The starting design is a nanobody of 118 residues, and it has no settled place on its target: the prediction cannot say with confidence where or how the two meet. That target is a DUF469 family protein from Pseudomonadota, possibly a single domain of it. Every structure and outcome here is a computed prediction, and none has been tested in the lab.

The target's sequence: MLKPVSKPRSRRLRKKLHIDEFQQLGFRIEFKLRPGMTDAQEDNFWDEFILEAIEANQLLFAGSETGFVVPMGSVSATPEHQQRVQTWLKARLEVFSVNIGPLMDAWYPESL

The starting nanobody: QVQLVETGGGLVQPGGSLKLSCAASGSIFEFLTLGWYRQAPGKQRELVATMASNGRIKSEDSVKGRFTISRDNAKNTVYLQMNSLKPEDTAVYYCNAGLSFGGRYAYWGQGTQVTVSS

Residues are numbered sequentially along each chain, without an antibody numbering scheme. Each new design is made from the working design, meaning the best so far, and is compared with it.

The first substitution is F to S at position 31, in the binder's CDR1 loop. With no reliable pose, F31 has no known partners. The design ranks worse, and it cannot be placed on the target either. A large aromatic ring has become a small polar group, but there are no contacts to explain the result.

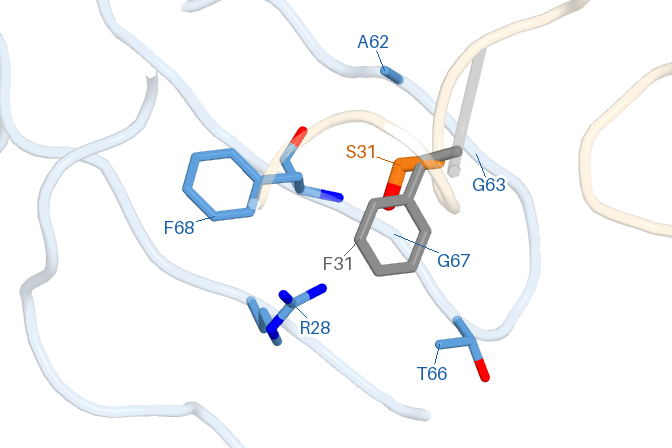
F to S at binder position 31 near target residues A62, G63 and F68, with the old side chain in gray, the new one in orange and the target's residues in blue. Only one of the repeated predictions is pictured each time, with dashes for its possible hydrogen bonds; a bond that most other predictions lack is treated as absent in the text.

Next come E to L at position 30 in CDR1 and S to R at position 100 in CDR3, neither of which has defined contacts. The predicted effect is negative. The pair makes the binder more positively charged, but the pose stays uncertain and the two effects cannot be separated.

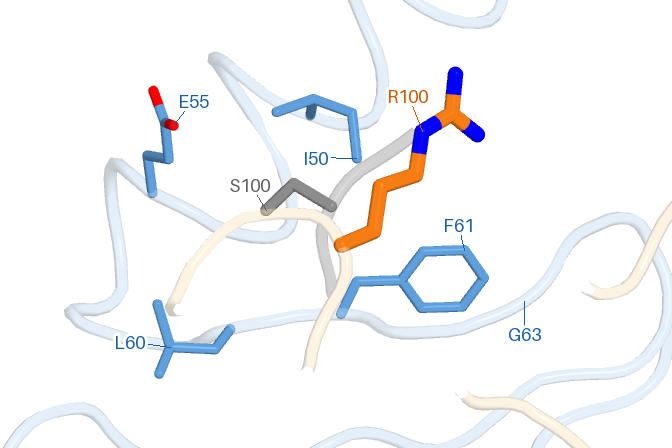
S to R at binder position 100, with target residues I50, E55, L60 and F61.

Another design combines F to E at position 31 with R to S at position 104 in CDR3, again at residues with no established partners. This is predicted to be deleterious. Moving the charge in the negative direction also leaves the binder unplaced, with no structural clue to the decline.

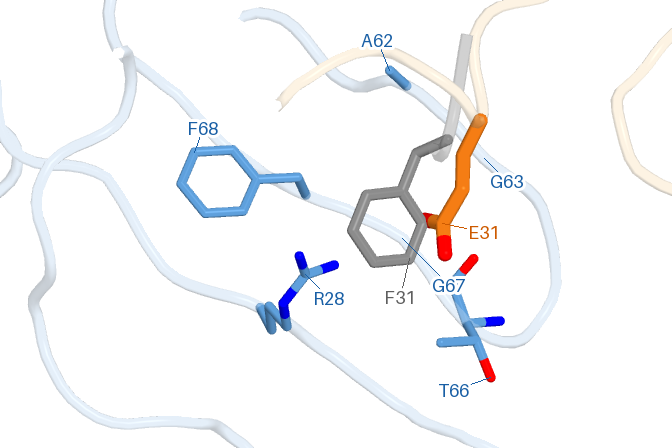
F to E at binder position 31, with target residues R28, A62, G63 and F68.

Two neighbors in CDR1 change together, E to Q at position 30 and F to V at position 31, both still without known contacts. The design ranks worse, and no dependable pose appears. Each design that has given up F31 has fallen behind, which hints that the ring is useful, though only the serine was tried alone.

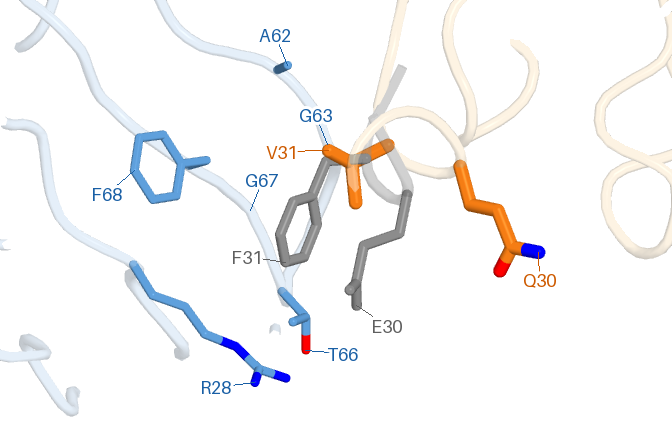
F to V at binder position 31 and E to Q at position 30, with target residues R28, A62, G63 and F68.

Still in CDR1, the next substitution is I to Y at position 28, where the isoleucine has no assignable contacts. The modelled interface improves, and the binder now takes up a definite position. Its Y28 lies against the target's F68 and V70, on a strand, and A106, in a loop near the C terminus. A broad aromatic ring probably covers this hydrophobic patch better than a compact, branched side chain can. This becomes the working design.

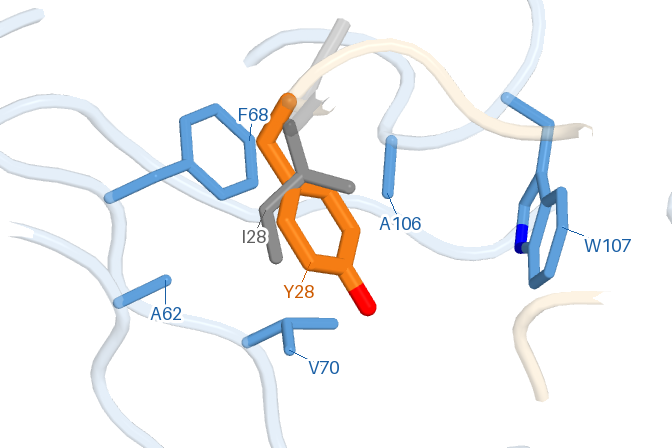
I to Y at binder position 28, with target residues F68, V70 and A106.

The same site then goes from Y to L at position 28, replacing the ring that meets the target's F68, V70 and A106. The predicted effect is negative. Of those partners, leucine keeps only F68. The binder's S27 loses its hold on target D105 and A106, and its F31 comes away from target G63, although its L99 gains a backbone hydrogen bond with target A62. Hydrophobicity alone seems insufficient here, and the tyrosine stays.

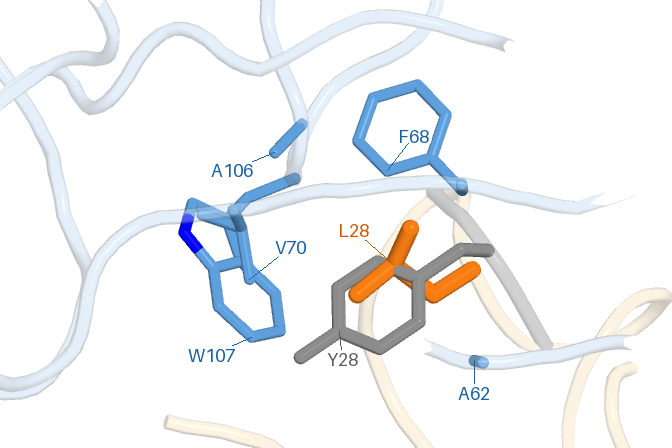
Y to L at binder position 28, with target residues F68, V70 and A106.

Nearby in CDR1 comes G to N at position 26. The glycine only grazes the target's A106 and W107. This design ranks better. Asparagine touches those residues just as lightly, and the gains appear elsewhere: the binder's Q3 now rests against target W107, and its S27 forms a backbone hydrogen bond with the same residue. Asparagine is less flexible than glycine, so it may steady a loop shape that suits the target. N26 joins Y28 in the working design.

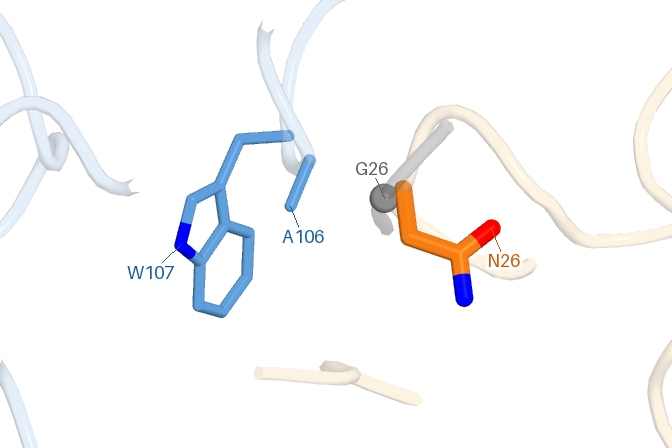
G to N at binder position 26, with target residues A106 and W107.

The following design pairs Y to R at position 28 with Y to K at position 107 in CDR3. In the working design, the binder's Y28 contacts target A62, F68, V70 and A106, while its Y107 just brushes target L60. The modelled interface deteriorates sharply, and the pose shifts. The new arginine lies against target F68 and P109 and hydrogen bonds to the backbone of D105, while the lysine finds no lasting partner. Contacts made by the binder's Q1, Q3 and S27 are lost too. A charged side chain is probably a poor match for the hydrophobic patch, though the lysine may share the blame.

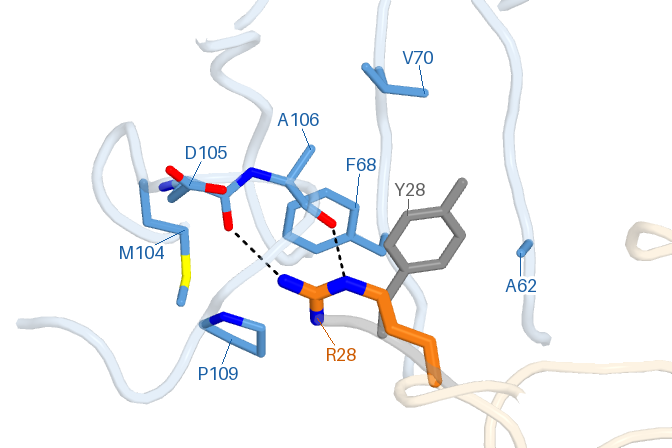
Y to R at binder position 28, with target residues F68, V70, D105 and P109.

Then comes Y to I at position 28, which puts the original residue back in place of the ring touching target A62, F68, V70 and A106. The design ranks far worse, and the binder can no longer be placed reliably. Whatever N26 contributes, it apparently cannot hold the pose with isoleucine at this site.

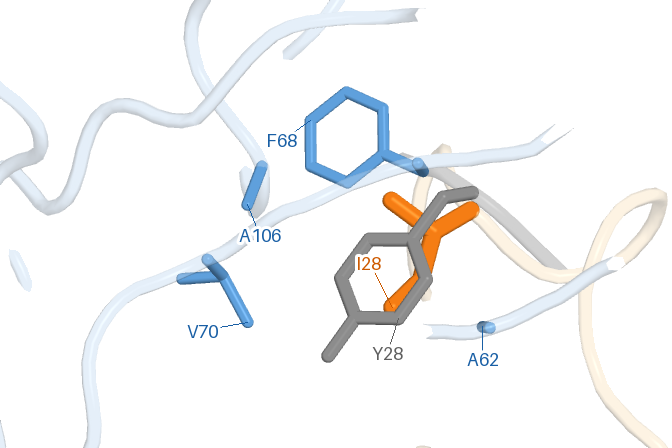
Y to I at binder position 28, with target residues A62, F68, V70 and A106.

Next door, the substitution is S to F at position 27. This serine nestles against the target's A106, Y108 and P109. It hydrogen bonds to the backbone of target D105 and A106, and its own backbone pairs with that of A106 and W107. The change is predicted to be strongly deleterious. Phenylalanine contacts only target W107, and the binder's Q3 and Y28 lose touch with target W107 and V70 respectively. The ring has no hydroxyl to offer and is probably too bulky for so close an approach to the target's backbone.

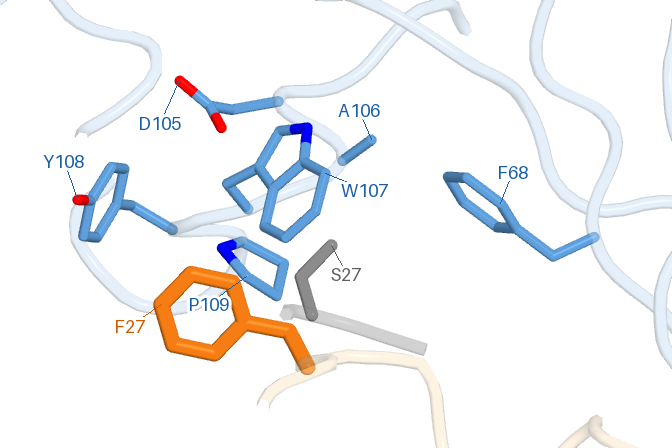
S to F at binder position 27, with target residues D105, A106, W107, Y108 and P109.

One design makes both Y to F at position 28 and S to I at position 100. Y28 covers its patch of target A62, F68, V70 and A106, while S100 touches the target's helical I50 and forms a backbone hydrogen bond with its strand residue F61. The predicted effect is strongly negative. Isoleucine keeps the serine's contacts, but the phenylalanine now meets target F68, A106 and W107, leaving A62 and V70. The binder's N26 moves closer to target W107, and its S27 loses the backbone bond to W107 and the contact with Y108. Since the visible changes cluster in CDR1, the missing tyrosine hydroxyl may matter for seating the ring, but the isoleucine cannot be ruled out.

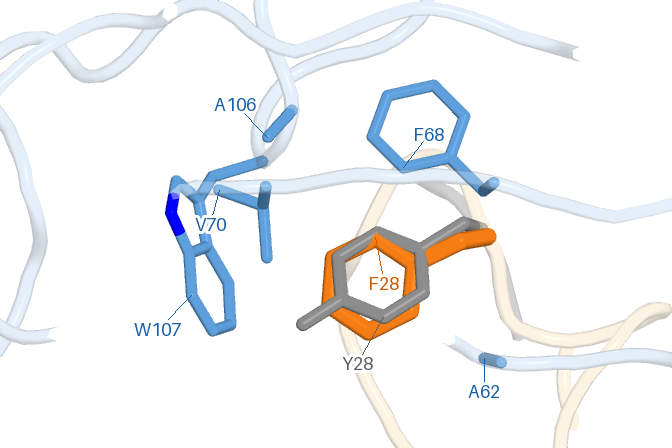
Y to F at binder position 28, with target residues A62, F68, V70, A106 and W107.

Within CDR3, S to D at position 100 comes with G to R at position 103. The serine meets target I50 and F61, and the glycine has no consistent contact. The modelled interface improves. D100 keeps the serine's contacts, adds another hydrogen bond to the backbone of target F61, and reaches target E55 and L60. R103 only skims target I50.

There are apparent costs, since the aspartate sits near the like charge of target E55 and the binder's S27 loses its backbone bond to target W107. The added contacts may outweigh these, or the arginine may offset the charge, but neither substitution was tried alone. Both enter the working design.

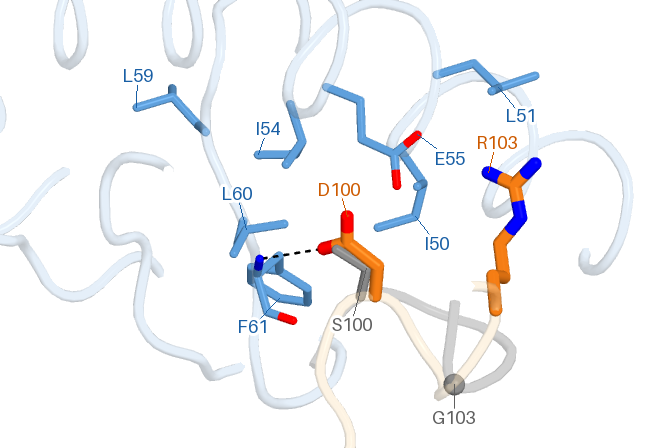
S to D at binder position 100 and G to R at position 103, with target residues I50, E55, L60 and F61.

The next pair is L to M at position 34 in CDR1 and R to V at position 103. The leucine has no regular contact with the target, and the arginine has only its glancing one with target I50. The combination is predicted to be beneficial. Neither new side chain stays in touch with the target, yet the binder's Q1 gains a contact with target W107, and its S27 recovers the backbone bond to that residue. The effect may be indirect, through loop shape or internal packing, and the contacts do not settle it. M34 and V103 are carried forward.

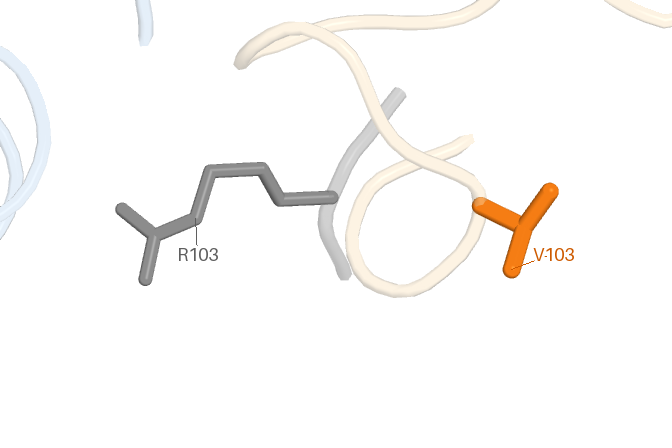
R to V at binder position 103, with the old binder laid onto the new pose and no target residue close enough to be drawn.

Two starting residues return in the next design, through N to G at position 26 and Y to I at position 28. N26 lightly touches target A106 and W107, and Y28 sits against target A62, F68, V70 and A106. The design ranks far worse and has no trustworthy pose. Isoleucine alone had the same effect earlier, so it is the likelier cause, and the changes at positions 34, 100 and 103 do not compensate.

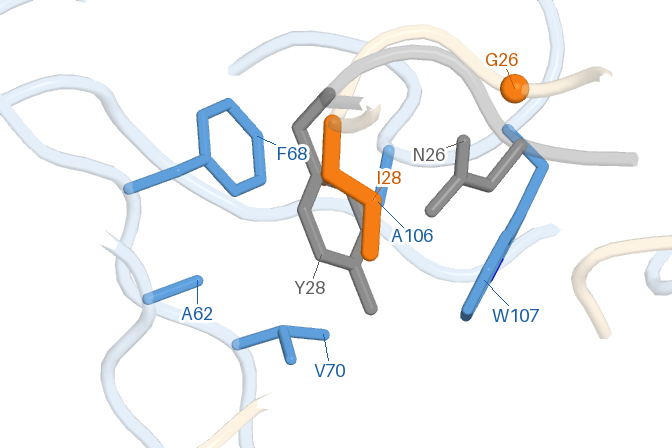
Y to I at binder position 28 and N to G at position 26, with target residues F68, V70, A106 and W107.

A further design tries Y to M at position 28, again replacing the ring that spans target A62, F68, V70 and A106. The predicted effect is large and negative, with the binder's placement once more uncertain. Methionine is long and hydrophobic, but it is also flexible, and it probably cannot stand in for a rigid, flat surface.

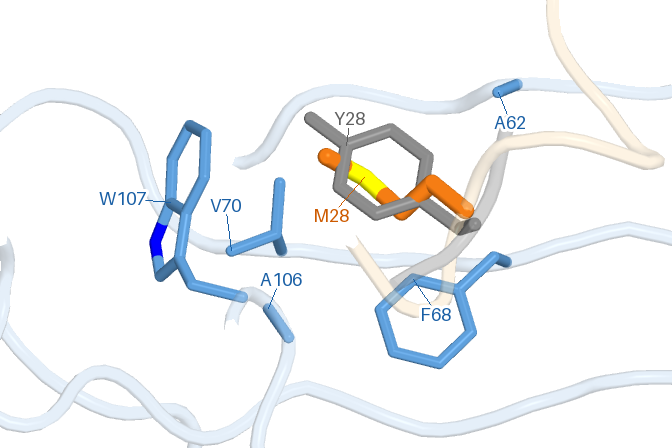
Y to M at binder position 28, with target residues A62, F68, V70 and A106.

Farther along CDR1 is L to P at position 32, where the leucine makes only faint contact with target A62. The substitution is predicted to be highly deleterious, and the defined pose disappears. Losing so light a contact is unlikely to explain that. Proline restricts the backbone and removes an amide hydrogen, so it may distort the loop that presents the binder's S27, Y28 and F31.

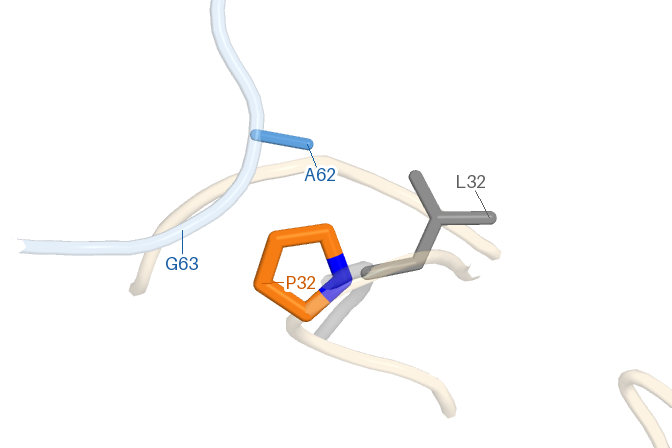
L to P at binder position 32, with the variant laid onto the earlier design's pose beside target residues A62 and G63.

Back in CDR3, the substitution is Y to A at position 105, where the tyrosine lies against the target's E55, L60 and M72. The modelled interface deteriorates markedly. Alanine makes no sustained contact, the binder's Q1 loses target Q24 and V70, and its Y28 loses V70 as well. A new salt bridge between binder E30 and target R28 does not make up for this. The tyrosine likely supplies a second aromatic anchor that helps orient the whole nanobody.

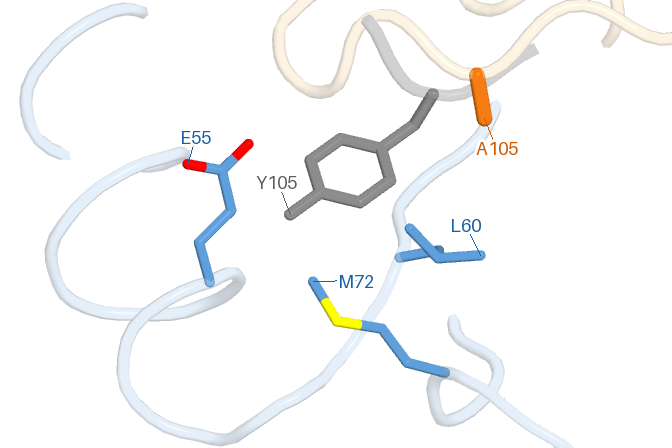
Y to A at binder position 105, with target residues E55, L60 and M72.

The best design overall is the one that gained M34 and V103, and it differs from the start at N26, Y28, M34, D100 and V103. It ranks far better than the starting nanobody, and its interface is predicted with confidence.

Its sequence: QVQLVETGGGLVQPGGSLKLSCAASNSYFEFLTMGWYRQAPGKQRELVATMASNGRIKSEDSVKGRFTISRDNAKNTVYLQMNSLKPEDTAVYYCNAGLDFGVRYAYWGQGTQVTVSS

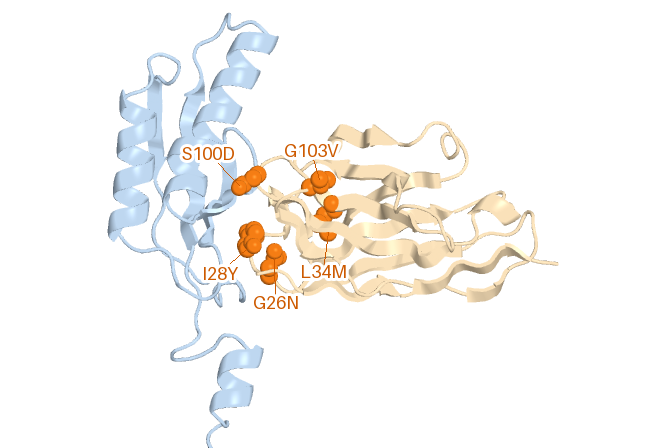
The whole final complex, with the target in pale blue, the binder in pale orange and the side chains that differ from the start as orange spheres.

For this target, the predictions favor aromatic cover over the strands, combined with hydrogen bonds to exposed backbone. In CDR1, they favor tyrosine at position 28 against target A62, F68, V70 and A106, and a small, hydrogen-bonding serine at position 27 against the target loop from D105 to P109. Asparagine at position 26 seems to support that arrangement. The binder's F31 lies across target A62, G63 and T66 to F68, with a backbone bond to G63. From the framework, Q1 and Q3 both meet target W107, and Q1 also hydrogen bonds to the backbone of target P71 and G73.

In CDR3, the predictions favor a large side chain such as tyrosine at position 105, over target E55, L60 and M72. A short polar residue at position 100, here aspartate, bonds to the backbone of target F61, though its benefit was never isolated. The modelled interface also uses hydrophobic L99 against target L60 and A62, aromatic F101 against target W46 and I50, and positively charged R104 in a salt bridge with target E55, none of which was varied alone.

The predictions argue against aliphatic residues at binder position 28, and less certainly against arginine or phenylalanine there. They also disfavor a bulky ring at position 27, proline at position 32 and trimming position 105 to alanine, and they give no encouragement to replacing the ring at position 31.